# Designing an antibody Fv against yeast EGO2

The target is Protein EGO2 from Saccharomyces cerevisiae: MEAEKQSDIKGTIAFDTHGNVIESTGVGSQRIEDIGDLSKVTLDAEGFAQVQGDSLLVHLYKRNDITLAVYTSAQ

The starting Fv, numbered sequentially along each chain: VH: EVQLVQSGAEVKKPGSSVKVSCKASGYTFSGSLISWVRQAPGQGLEWMGEIIIVKEIRYYAQKFQGRVTITADESTSTAYMELSSLRSEDTAVYYCARQSLRDDEPFDYWGQGTLVTVSS VL: NFMLTQPHSVSESPGKTVTISCTRSSGNVRKVYRQWYQQRPGSAPTTVIYRNDERPSGVPDRFSGSIDSSSNSASLTISGLKTEDEADYYCQSWNVSYLEDVFGGGTKLTVL

Structure prediction before any mutation:
């Protein structure tokens, strides 16, 4: 899978400004409940944040009023 | 004024590689992403990939995965796209395009285009 | 994965109104913004609509965008057509599932 080779991506969730799921892939599809917490995370001036979990690192990226959560291995 | 200035036209043989540069000026380079979009003669626009400069995050279209490499040099405010294993169907004008990370307007500035011709 | 389908060409007379459609192939209703780009011969594209219906500074208000979420499609409408509007027009959207930007096939607008 192209995404896995680029950044060790385990899954994604894309959600809108109201918290509605646009799409999800991989482990993201089992973690939809994370949206409640992820939507409250403060993004930096470039529209990014990182959230460290126990086994996963979540990269947040906002583009065109869609927030993409990209789940990768914890470092 | 925001400008994206690309390297000059190239003629390449099948099986070789090409590296196109895109030098940005007039804004904070790290505050953007740079996308690469190509257009074969008489055809439409085709997205190849992008780099999010400040994070060095790269995404590639599945069609080009394994053949395209997109990089950036913050010290020179220049993005690069390298396409390997060239074929005649890679003949196209290659554009770089900016999206500001703070604005919602994607591809708000485009380079002038770089013609790459692949022929034997 | 999805495609954005546009008519290959449209034509209309100066002063009239034209509408260019952009239909997502999957049929799933997904609210992802549509952008529209104008490309004159020999030039790089420029934005005429973003976020479905927003105009960049300098784009006349006779350019408008709309969305039909039930069919997951978008339209670019150009009223009061001028000969200078003759160009190729591309819709674009983000495919969040594959982290790709997708362009429609383009529409050649002829102003006769």
């Amino acid at each position: 899978m192209e995404a896995e080779k680029q950044s060790d991506i385990k899954g994604t969730i894309a959600f809108d400004t109201h918290g509605n799921v646009i799409e999800s892939t991989g482990v993201g599809s089992q973690r939809i409940e994370d949206i409640g917490d992820l939507s409250k995370v403060t993004l930096d001036a470039e529209g990014f944040a990182q959230v460290q979990g126990d086994s996963l690192l979540v990269h947040l990226y906002k583009r065109n009023d869609i927030t993409l959560a990209v789940y990768t291995s914890a470092q | 004024e925001v400008q994206l200035v690309q390297s000059g036209a190239e003629v390449k043989k099948p099986g070789s590689s090409v590296k196109v540069s895109c030098k940005a000026s007039g804004y904070t380079f790290s505050g953007s992403l740079i996308s690469w979009v190509r257009q074969a003669p008489g055809q439409g626009l085709e997205w190849m990939g992008e780099i999010i400069i400040v994070k060095e995050i790269r995404y590639y279209a599945q069609k080009f995965q394994g053949r395209v490499t997109i990089t950036a040099d913050e010290s020179t405010s220049t993005a690069y796209m390298e396409l390997s294993s060239l074929r005649s169907e890679d003949t196209a004008v290659y554009y770089c395009a900016r999206q500001s990370l703070r604005d919602d307007e994607p591809f708000d500035y485009w380079g002038q285009g770089t013609l790459v011709t692949v022929s034997s | 994965n999805f495609m954005l389908t546009q008519p290959h060409s449209v034509s209309e007379s100066p002063g009239k109104t034209v509408t260019i459609s952009c239909t997502r192939s999957s049929g799933n209703v997904r609210k992802v913004y549509r952008q529209w780009y104008q490309q004159r011969p020999g030039s790089a594209p420029t934005t005429v609509i973003y976020r479905n219906d927003e105009r960049p500074s300098g784009v006349p208000d006779r350019f408008s965008g709309s969305i039909d979420s039930s069919s997951n499609s978008a339209s670019l409408t150009i009223s009061g057509l001028k000969t200078e509007d003759e160009a190729d027009y591309y819709c674009q959207s983000w495919n969040v599932s594959y982290l790709e930007d997708v362009f429609g096939g383009g529409t050649k607008l002829t102003v006769l």

All structures and binding changes here are computed predictions, not measurements.

## VH Ile52 to Val, VL Tyr98 to Ser

Q: If we introduce VH Ile52 to Val and VL Tyr98 to Ser, does predicted binding go down?

A: No, it holds steady. Neither the starting design nor this candidate, with its smaller side chains, has a reliable placement on the target. The start remains the reference, the design to beat.

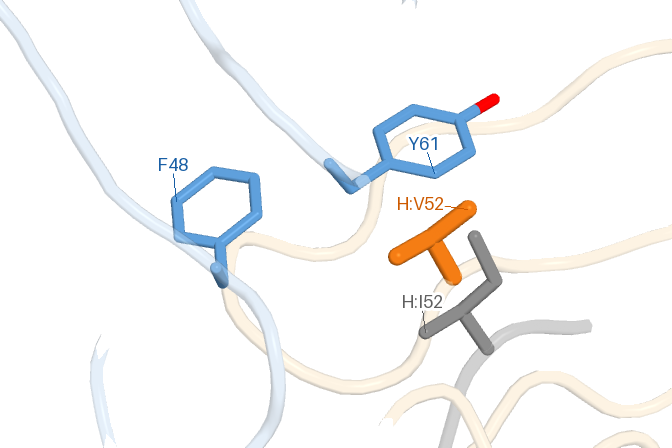
VH Ile52 to Val near target Phe48 and Tyr61, with the old side chain gray, the new one orange and target residues blue. Throughout, dashed lines are the polar contacts of just the one model drawn; the text goes by what most predictions agree on, which may be fewer bonds.

## VH Gln99 to Glu

Q: Should we expect VH Gln99 to Glu to improve the binder?

A: No, expect no meaningful change. The new CDR-H3 carboxylate forms a salt bridge with target Arg63, but that pairing is apparently not enough.

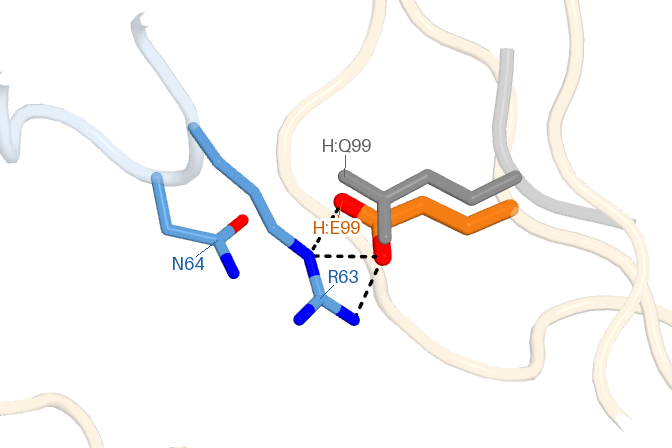
VH Gln99 to Glu beside target Arg63 and Asn64.

## VH Ser30 to Lys, VL Arg30 to Tyr

Q: How should VH Ser30 to Lys with VL Arg30 to Tyr rank in predicted binding?

A: Level with the reference. Adding a positive charge to CDR-H1 and removing one from CDR-L1 leaves the docking uncertain.

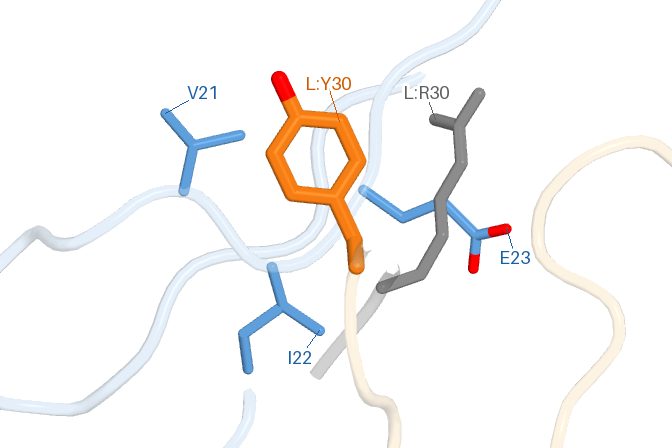
VL Arg30 to Tyr near target Val21, Ile22 and Glu23, with the old binder overlaid on the new pose.

## VH Glu50 to Tyr, VH Pro106 to Trp, VL Lys31 to Tyr

Q: Do VH Glu50 to Tyr, VH Pro106 to Trp and VL Lys31 to Tyr leave predicted affinity intact?

A: No, it drops. The added aromatics yield no settled pose, so contacts cannot explain the decline.

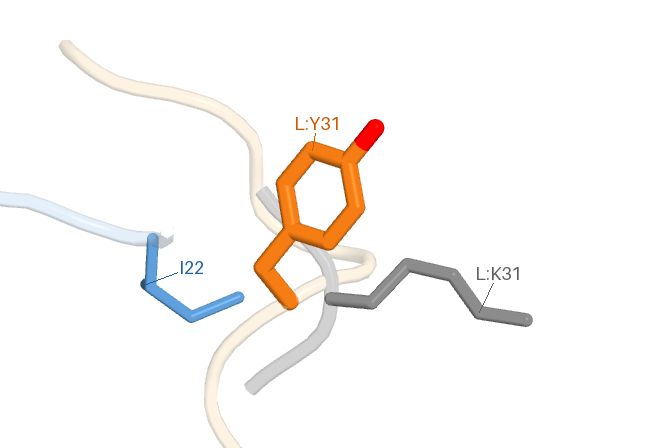
VL Lys31 to Tyr near target Ile22.

## VH Ile52 to Val, VH Lys55 to Phe

Q: Would VH Ile52 to Val with VH Lys55 to Phe be preferred over the reference?

A: Yes, it is predicted to bind far better and becomes the reference. A defined pose appears, with CDR-H2 against the target's strands. VH Val52 touches target Phe48 and Tyr61, while VH Phe55 lies against both, plus Gln50 and His59.

This aromatic patch plausibly suits a ring better than a charged lysine. The valine brought no gain in its earlier pairing, which points to phenylalanine, though neither substitution is tested alone.

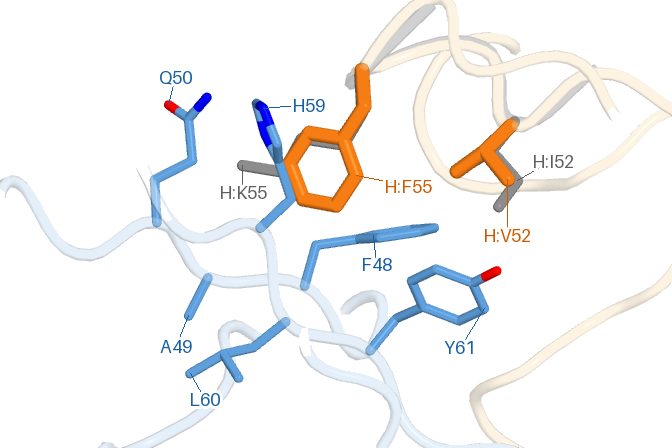
VH Lys55 to Phe and Ile52 to Val near target Phe48, Gln50, His59 and Tyr61, with the old binder overlaid on the new pose.

## VL Lys31 to Leu

Q: In what direction, if any, would VL Lys31 to Leu move predicted binding?

A: It stays put. Either side chain only grazes target Ile22, Asn64 and Ile66, suggesting a peripheral position.

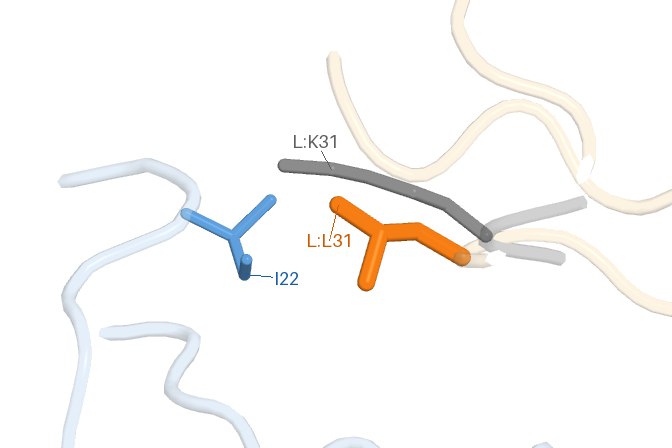
VL Lys31 to Leu beside target Ile22.

## VH Gly31 to Asn, VL Trp94 to Glu

Q: If we introduce VH Gly31 to Asn and VL Trp94 to Glu, does predicted binding go down?

A: Yes, steeply, and the pose becomes unreliable. VH Gly31 only brushes the target in the reference, whereas VL Trp94 in CDR-L3 covers target Arg63, Asn64 and Ile66. Losing that broad ring is the likelier cause, though it is not isolated.

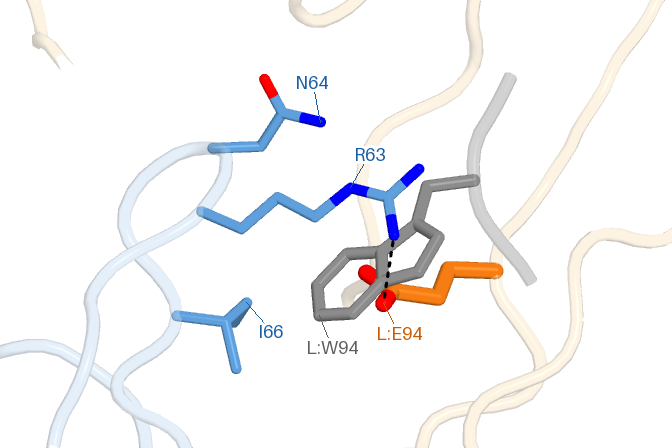
VL Trp94 to Glu near target Arg63, Asn64 and Ile66.

## VH Glu50 to Gln, VH Asp104 to Gln, VL Trp94 to Gln

Q: Should we expect improvement from changing VH Glu50, VH Asp104 and VL Trp94 all to Gln?

A: No, expect a large decline, with no dependable pose. In the reference, VH Glu50 pairs with target Arg63, and VH Asp104 hydrogen-bonds to the backbone of target Asn64. Either may matter, but a second collapse on replacing the tryptophan casts suspicion there.

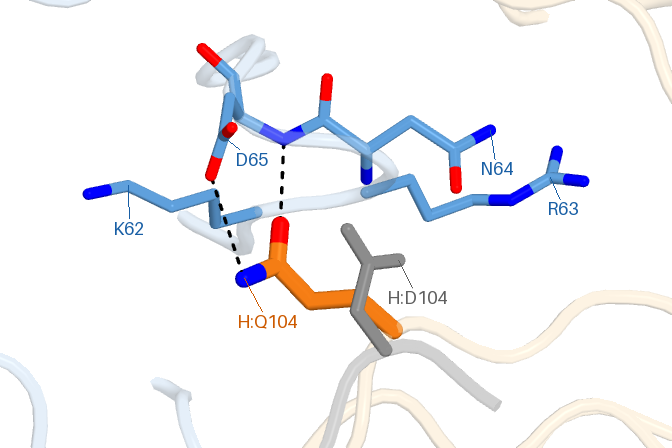
VH Asp104 to Gln near target Lys62 through Asp65.

## VL Val32 to Leu, VL Val96 to Arg

Q: How should VL Val32 to Leu with VL Val96 to Arg rank in predicted binding?

A: Far below the reference, and without a clear pose. In the reference, VL Val32 rests on target Asn64, and VL Val96 on target Ile22 and Ile66. A long, charged arginine probably suits those isoleucines poorly, although the leucine could also crowd its site.

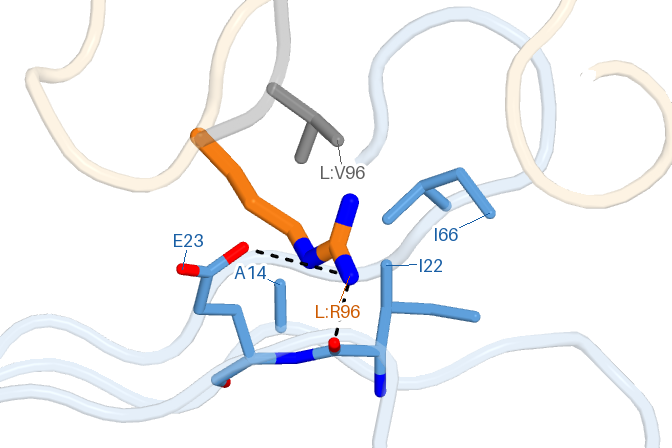
VL Val96 to Arg near target Ala14, Ile22, Glu23 and Ile66.

## VH Ser32 to Leu, VH Phe55 to Tyr

Q: Do VH Ser32 to Leu and VH Phe55 to Tyr leave predicted affinity intact?

A: No, it drops sharply. The leucine loses serine's faint contact with target Phe48. The tyrosine keeps the ring's contacts and adds a hydrogen bond to the backbone of target Ala49, but the binder shifts. Despite new contacts for VH Arg58, VH Glu50 loses its salt bridge to target Arg63, and VH Tyr59 its hydrogen bond to target Tyr61. Accommodating either the hydroxyl or the leucine may force the move.

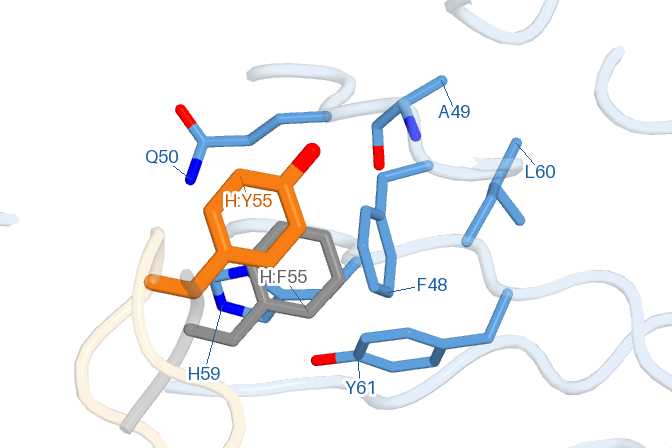
VH Phe55 to Tyr among target Phe48, Ala49, Gln50, His59 and Tyr61.

## VH Arg102 to Gly, VL Asn52 to Asp

Q: Would VH Arg102 to Gly with VL Asn52 to Asp be preferred over the reference?

A: No, the reference is predicted to bind better. Glycine trades arginine's salt bridge with target Glu46 and hydrogen bond to Ala45 for a backbone hydrogen bond with Glu46, and may loosen CDR-H3. VL position 52 makes no lasting contact either way, but could share the blame.

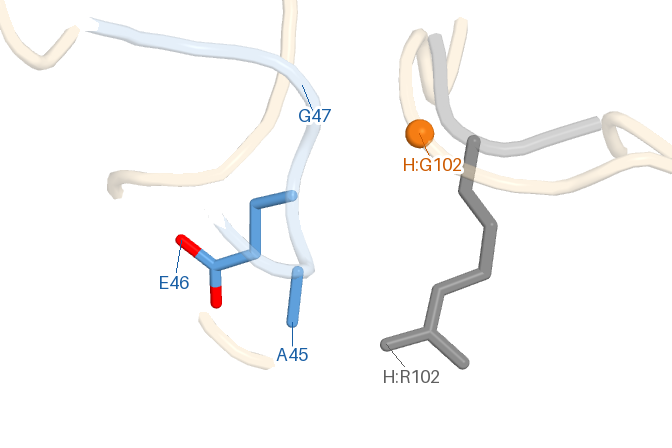
VH Arg102 to Gly beside target Ala45, Glu46 and Gly47.

## VL Val96 to Ile

Q: Which way, if any, would VL Val96 to Ile move predicted binding?

A: Neither way. Isoleucine keeps target Ile22 and Ile66 and reaches Ala14, while VL Trp94 loses touch with target Ile66. The site seems to tolerate a little more nonpolar bulk without rewarding it.

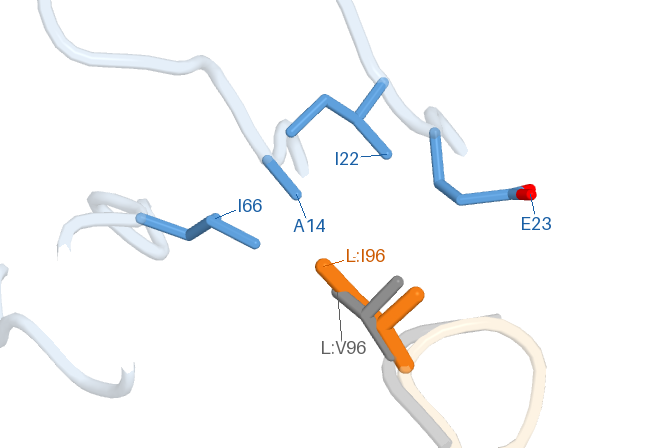
VL Val96 to Ile near target Ala14, Ile22, Glu23 and Ile66.

## VL Tyr33 to Ser, VL Asp101 to Gln

Q: If we introduce VL Tyr33 to Ser and VL Asp101 to Gln, does predicted binding go down?

A: Yes, it drops. Serine still hydrogen-bonds to target Asn64, but lacks tyrosine's packing there and its bond to target Asp65. Glutamine touches target Arg63 without aspartate's salt bridge. Either loss could be responsible.

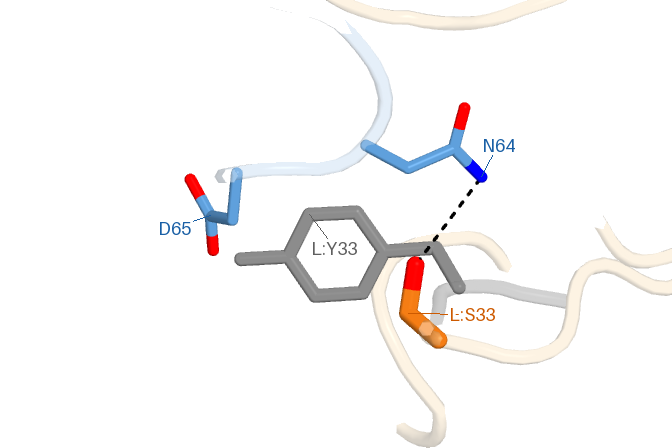
VL Tyr33 to Ser beside target Asn64 and Asp65.

## VH Glu56 to Asp

Q: Should we expect VH Glu56 to Asp to improve the binder?

A: Yes, improvement is expected, and this candidate becomes the reference. Glutamate only skims target Gln6, whereas aspartate's backbone hydrogen-bonds to target Ser7. With charge unchanged, the shorter side chain may let CDR-H2 settle against the target's N-terminal segment.

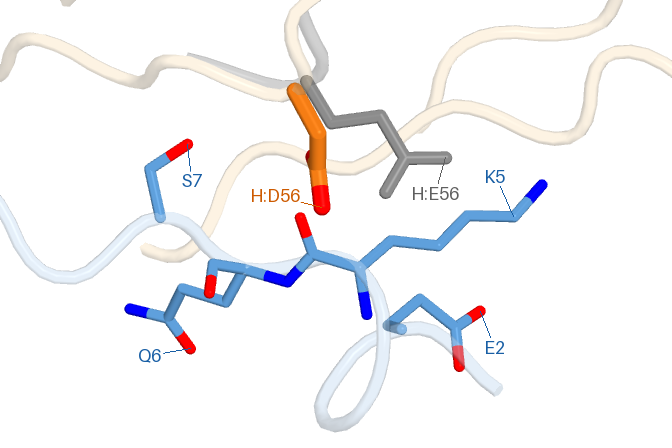
VH Glu56 to Asp near target Glu2, Lys5, Gln6 and Ser7.

## VH Arg102 to Val

Q: How should VH Arg102 to Val rank in predicted binding?

A: Above the reference, which it replaces. In the outgoing reference, arginine hardly reaches target Ala45 and Glu46, while valine sits against Glu46. Unlike the earlier glycine, a compact branched side chain may both supply packing and steady the loop.

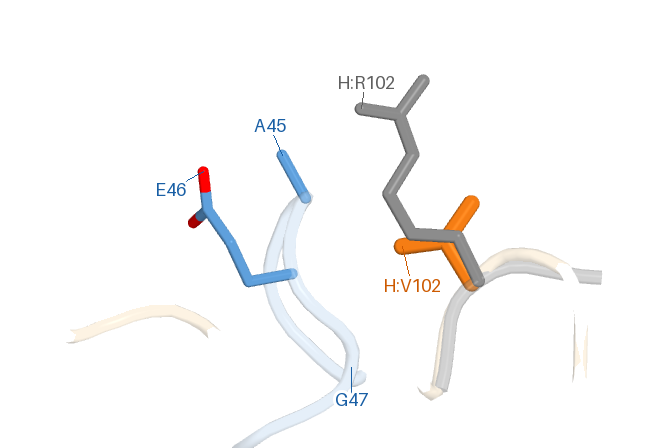
VH Arg102 to Val beside target Ala45, Glu46 and Gly47.

## VL Val29 to Ile

Q: Does VL Val29 to Ile leave predicted affinity intact?

A: Yes, and the reference stays. Neither residue holds a contact with the target. Among shifts elsewhere, the salt bridge from VH Glu50 to target Arg63 disappears, hinting that it is dispensable.

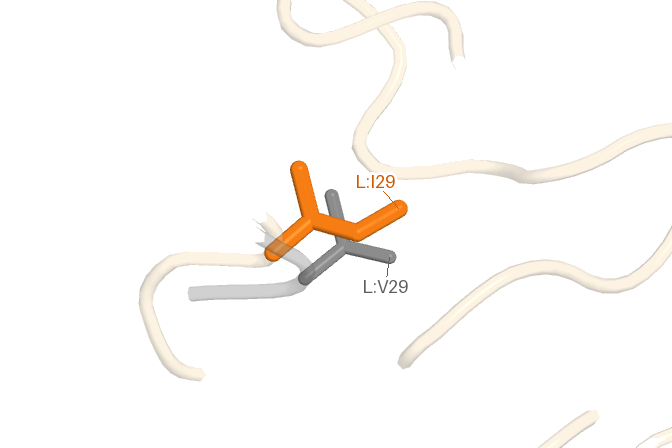
VL Val29 to Ile, with no target residue close enough to draw.

## VH Gly31 to Lys, VH Asp104 to Gln

Q: Would VH Gly31 to Lys with VH Asp104 to Gln be preferred over the reference?

A: No, the reference is predicted to bind slightly better. Lysine gains a salt bridge with target Asp44 and lies against Glu46 and Phe48. Glutamine removes a like charge near target Asp65 and bonds to the backbone of Lys62, Asn64 and Asp65. These gains do not explain the result, though packing lost elsewhere, at target His59 and Glu23, may offset them.

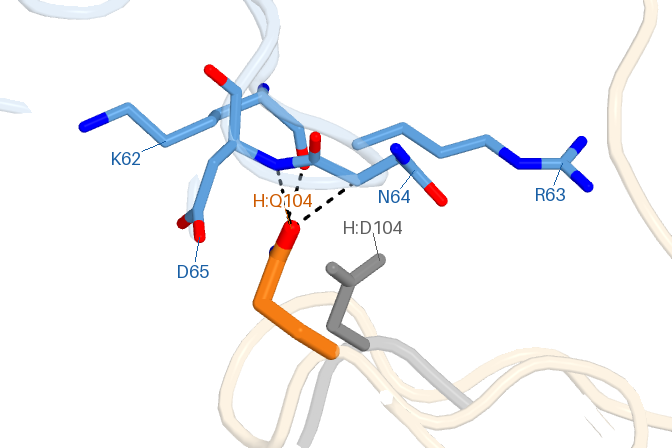
VH Asp104 to Gln beside target Lys62 through Asp65.

## VH Thr28 to Arg, VL Val32 to Thr, VL Tyr98 to Phe

Q: In what direction, if any, would VH Thr28 to Arg, VL Val32 to Thr and VL Tyr98 to Phe move predicted binding?

A: Upward, and all three are kept. Arginine turns a glancing contact with target Glu46 into a salt bridge. VL Thr32, valine-sized but polar, sits more closely on target Asn64. Phenylalanine meets target Met1, where tyrosine had no stable contact. Any of them may contribute.

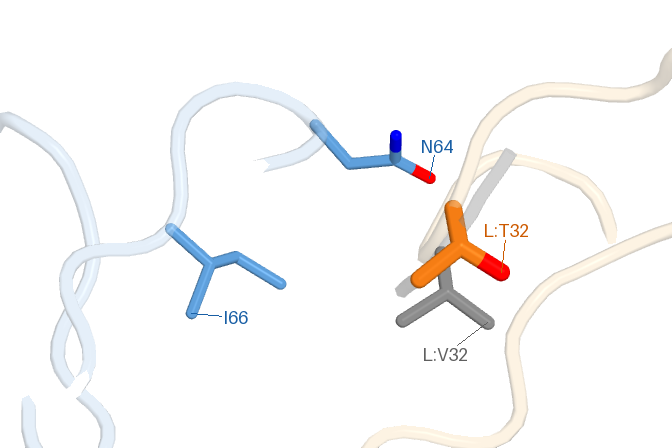
VL Val32 to Thr near target Asn64 and Ile66.

## The resulting design

The best design, predicted to bind far better than the start, carries VH Thr28 to Arg, Ile52 to Val, Lys55 to Phe, Glu56 to Asp and Arg102 to Val, plus VL Val32 to Thr and Tyr98 to Phe.

Its sequence: VH: EVQLVQSGAEVKKPGSSVKVSCKASGYRFSGSLISWVRQAPGQGLEWMGEIVIVFDIRYYAQKFQGRVTITADESTSTAYMELSSLRSEDTAVYYCARQSLVDDEPFDYWGQGTLVTVSS VL: NFMLTQPHSVSESPGKTVTISCTRSSGNVRKTYRQWYQQRPGSAPTTVIYRNDERPSGVPDRFSGSIDSSSNSASLTISGLKTEDEADYYCQSWNVSFLEDVFGGGTKLTVL

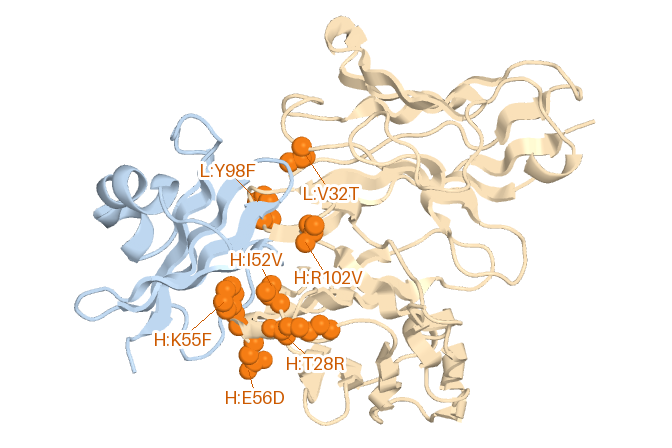
The whole complex, with the target pale blue, the binder pale orange and side chains that differ from the start as orange spheres.

## What EGO2 wants from a binder

The predictions favor nonpolar cover over target Phe48, His59 and Tyr61, centered on VH Phe55 with VH Val52 alongside. Around target Arg63 to Ile66, they favor aromatic VL Trp94 and Tyr33, acidic VL Asp101, and a modest aliphatic side chain at VL position 96.

Two preferences rest on single substitutions: the shorter acid at VH position 56, and valine at VH position 102 against target Glu46. VH Arg28, VL Thr32 and VL Phe98 are supported only as a group.

The warnings all come from combined substitutions. The predictions disfavor a polar replacement for VL Trp94, arginine at VL position 96, tyrosine at VH position 55, glycine at VH position 102, and losing VL Tyr33 and Asp101 together. Overall, they favor preserving both packed patches over adding polar contacts that disturb them.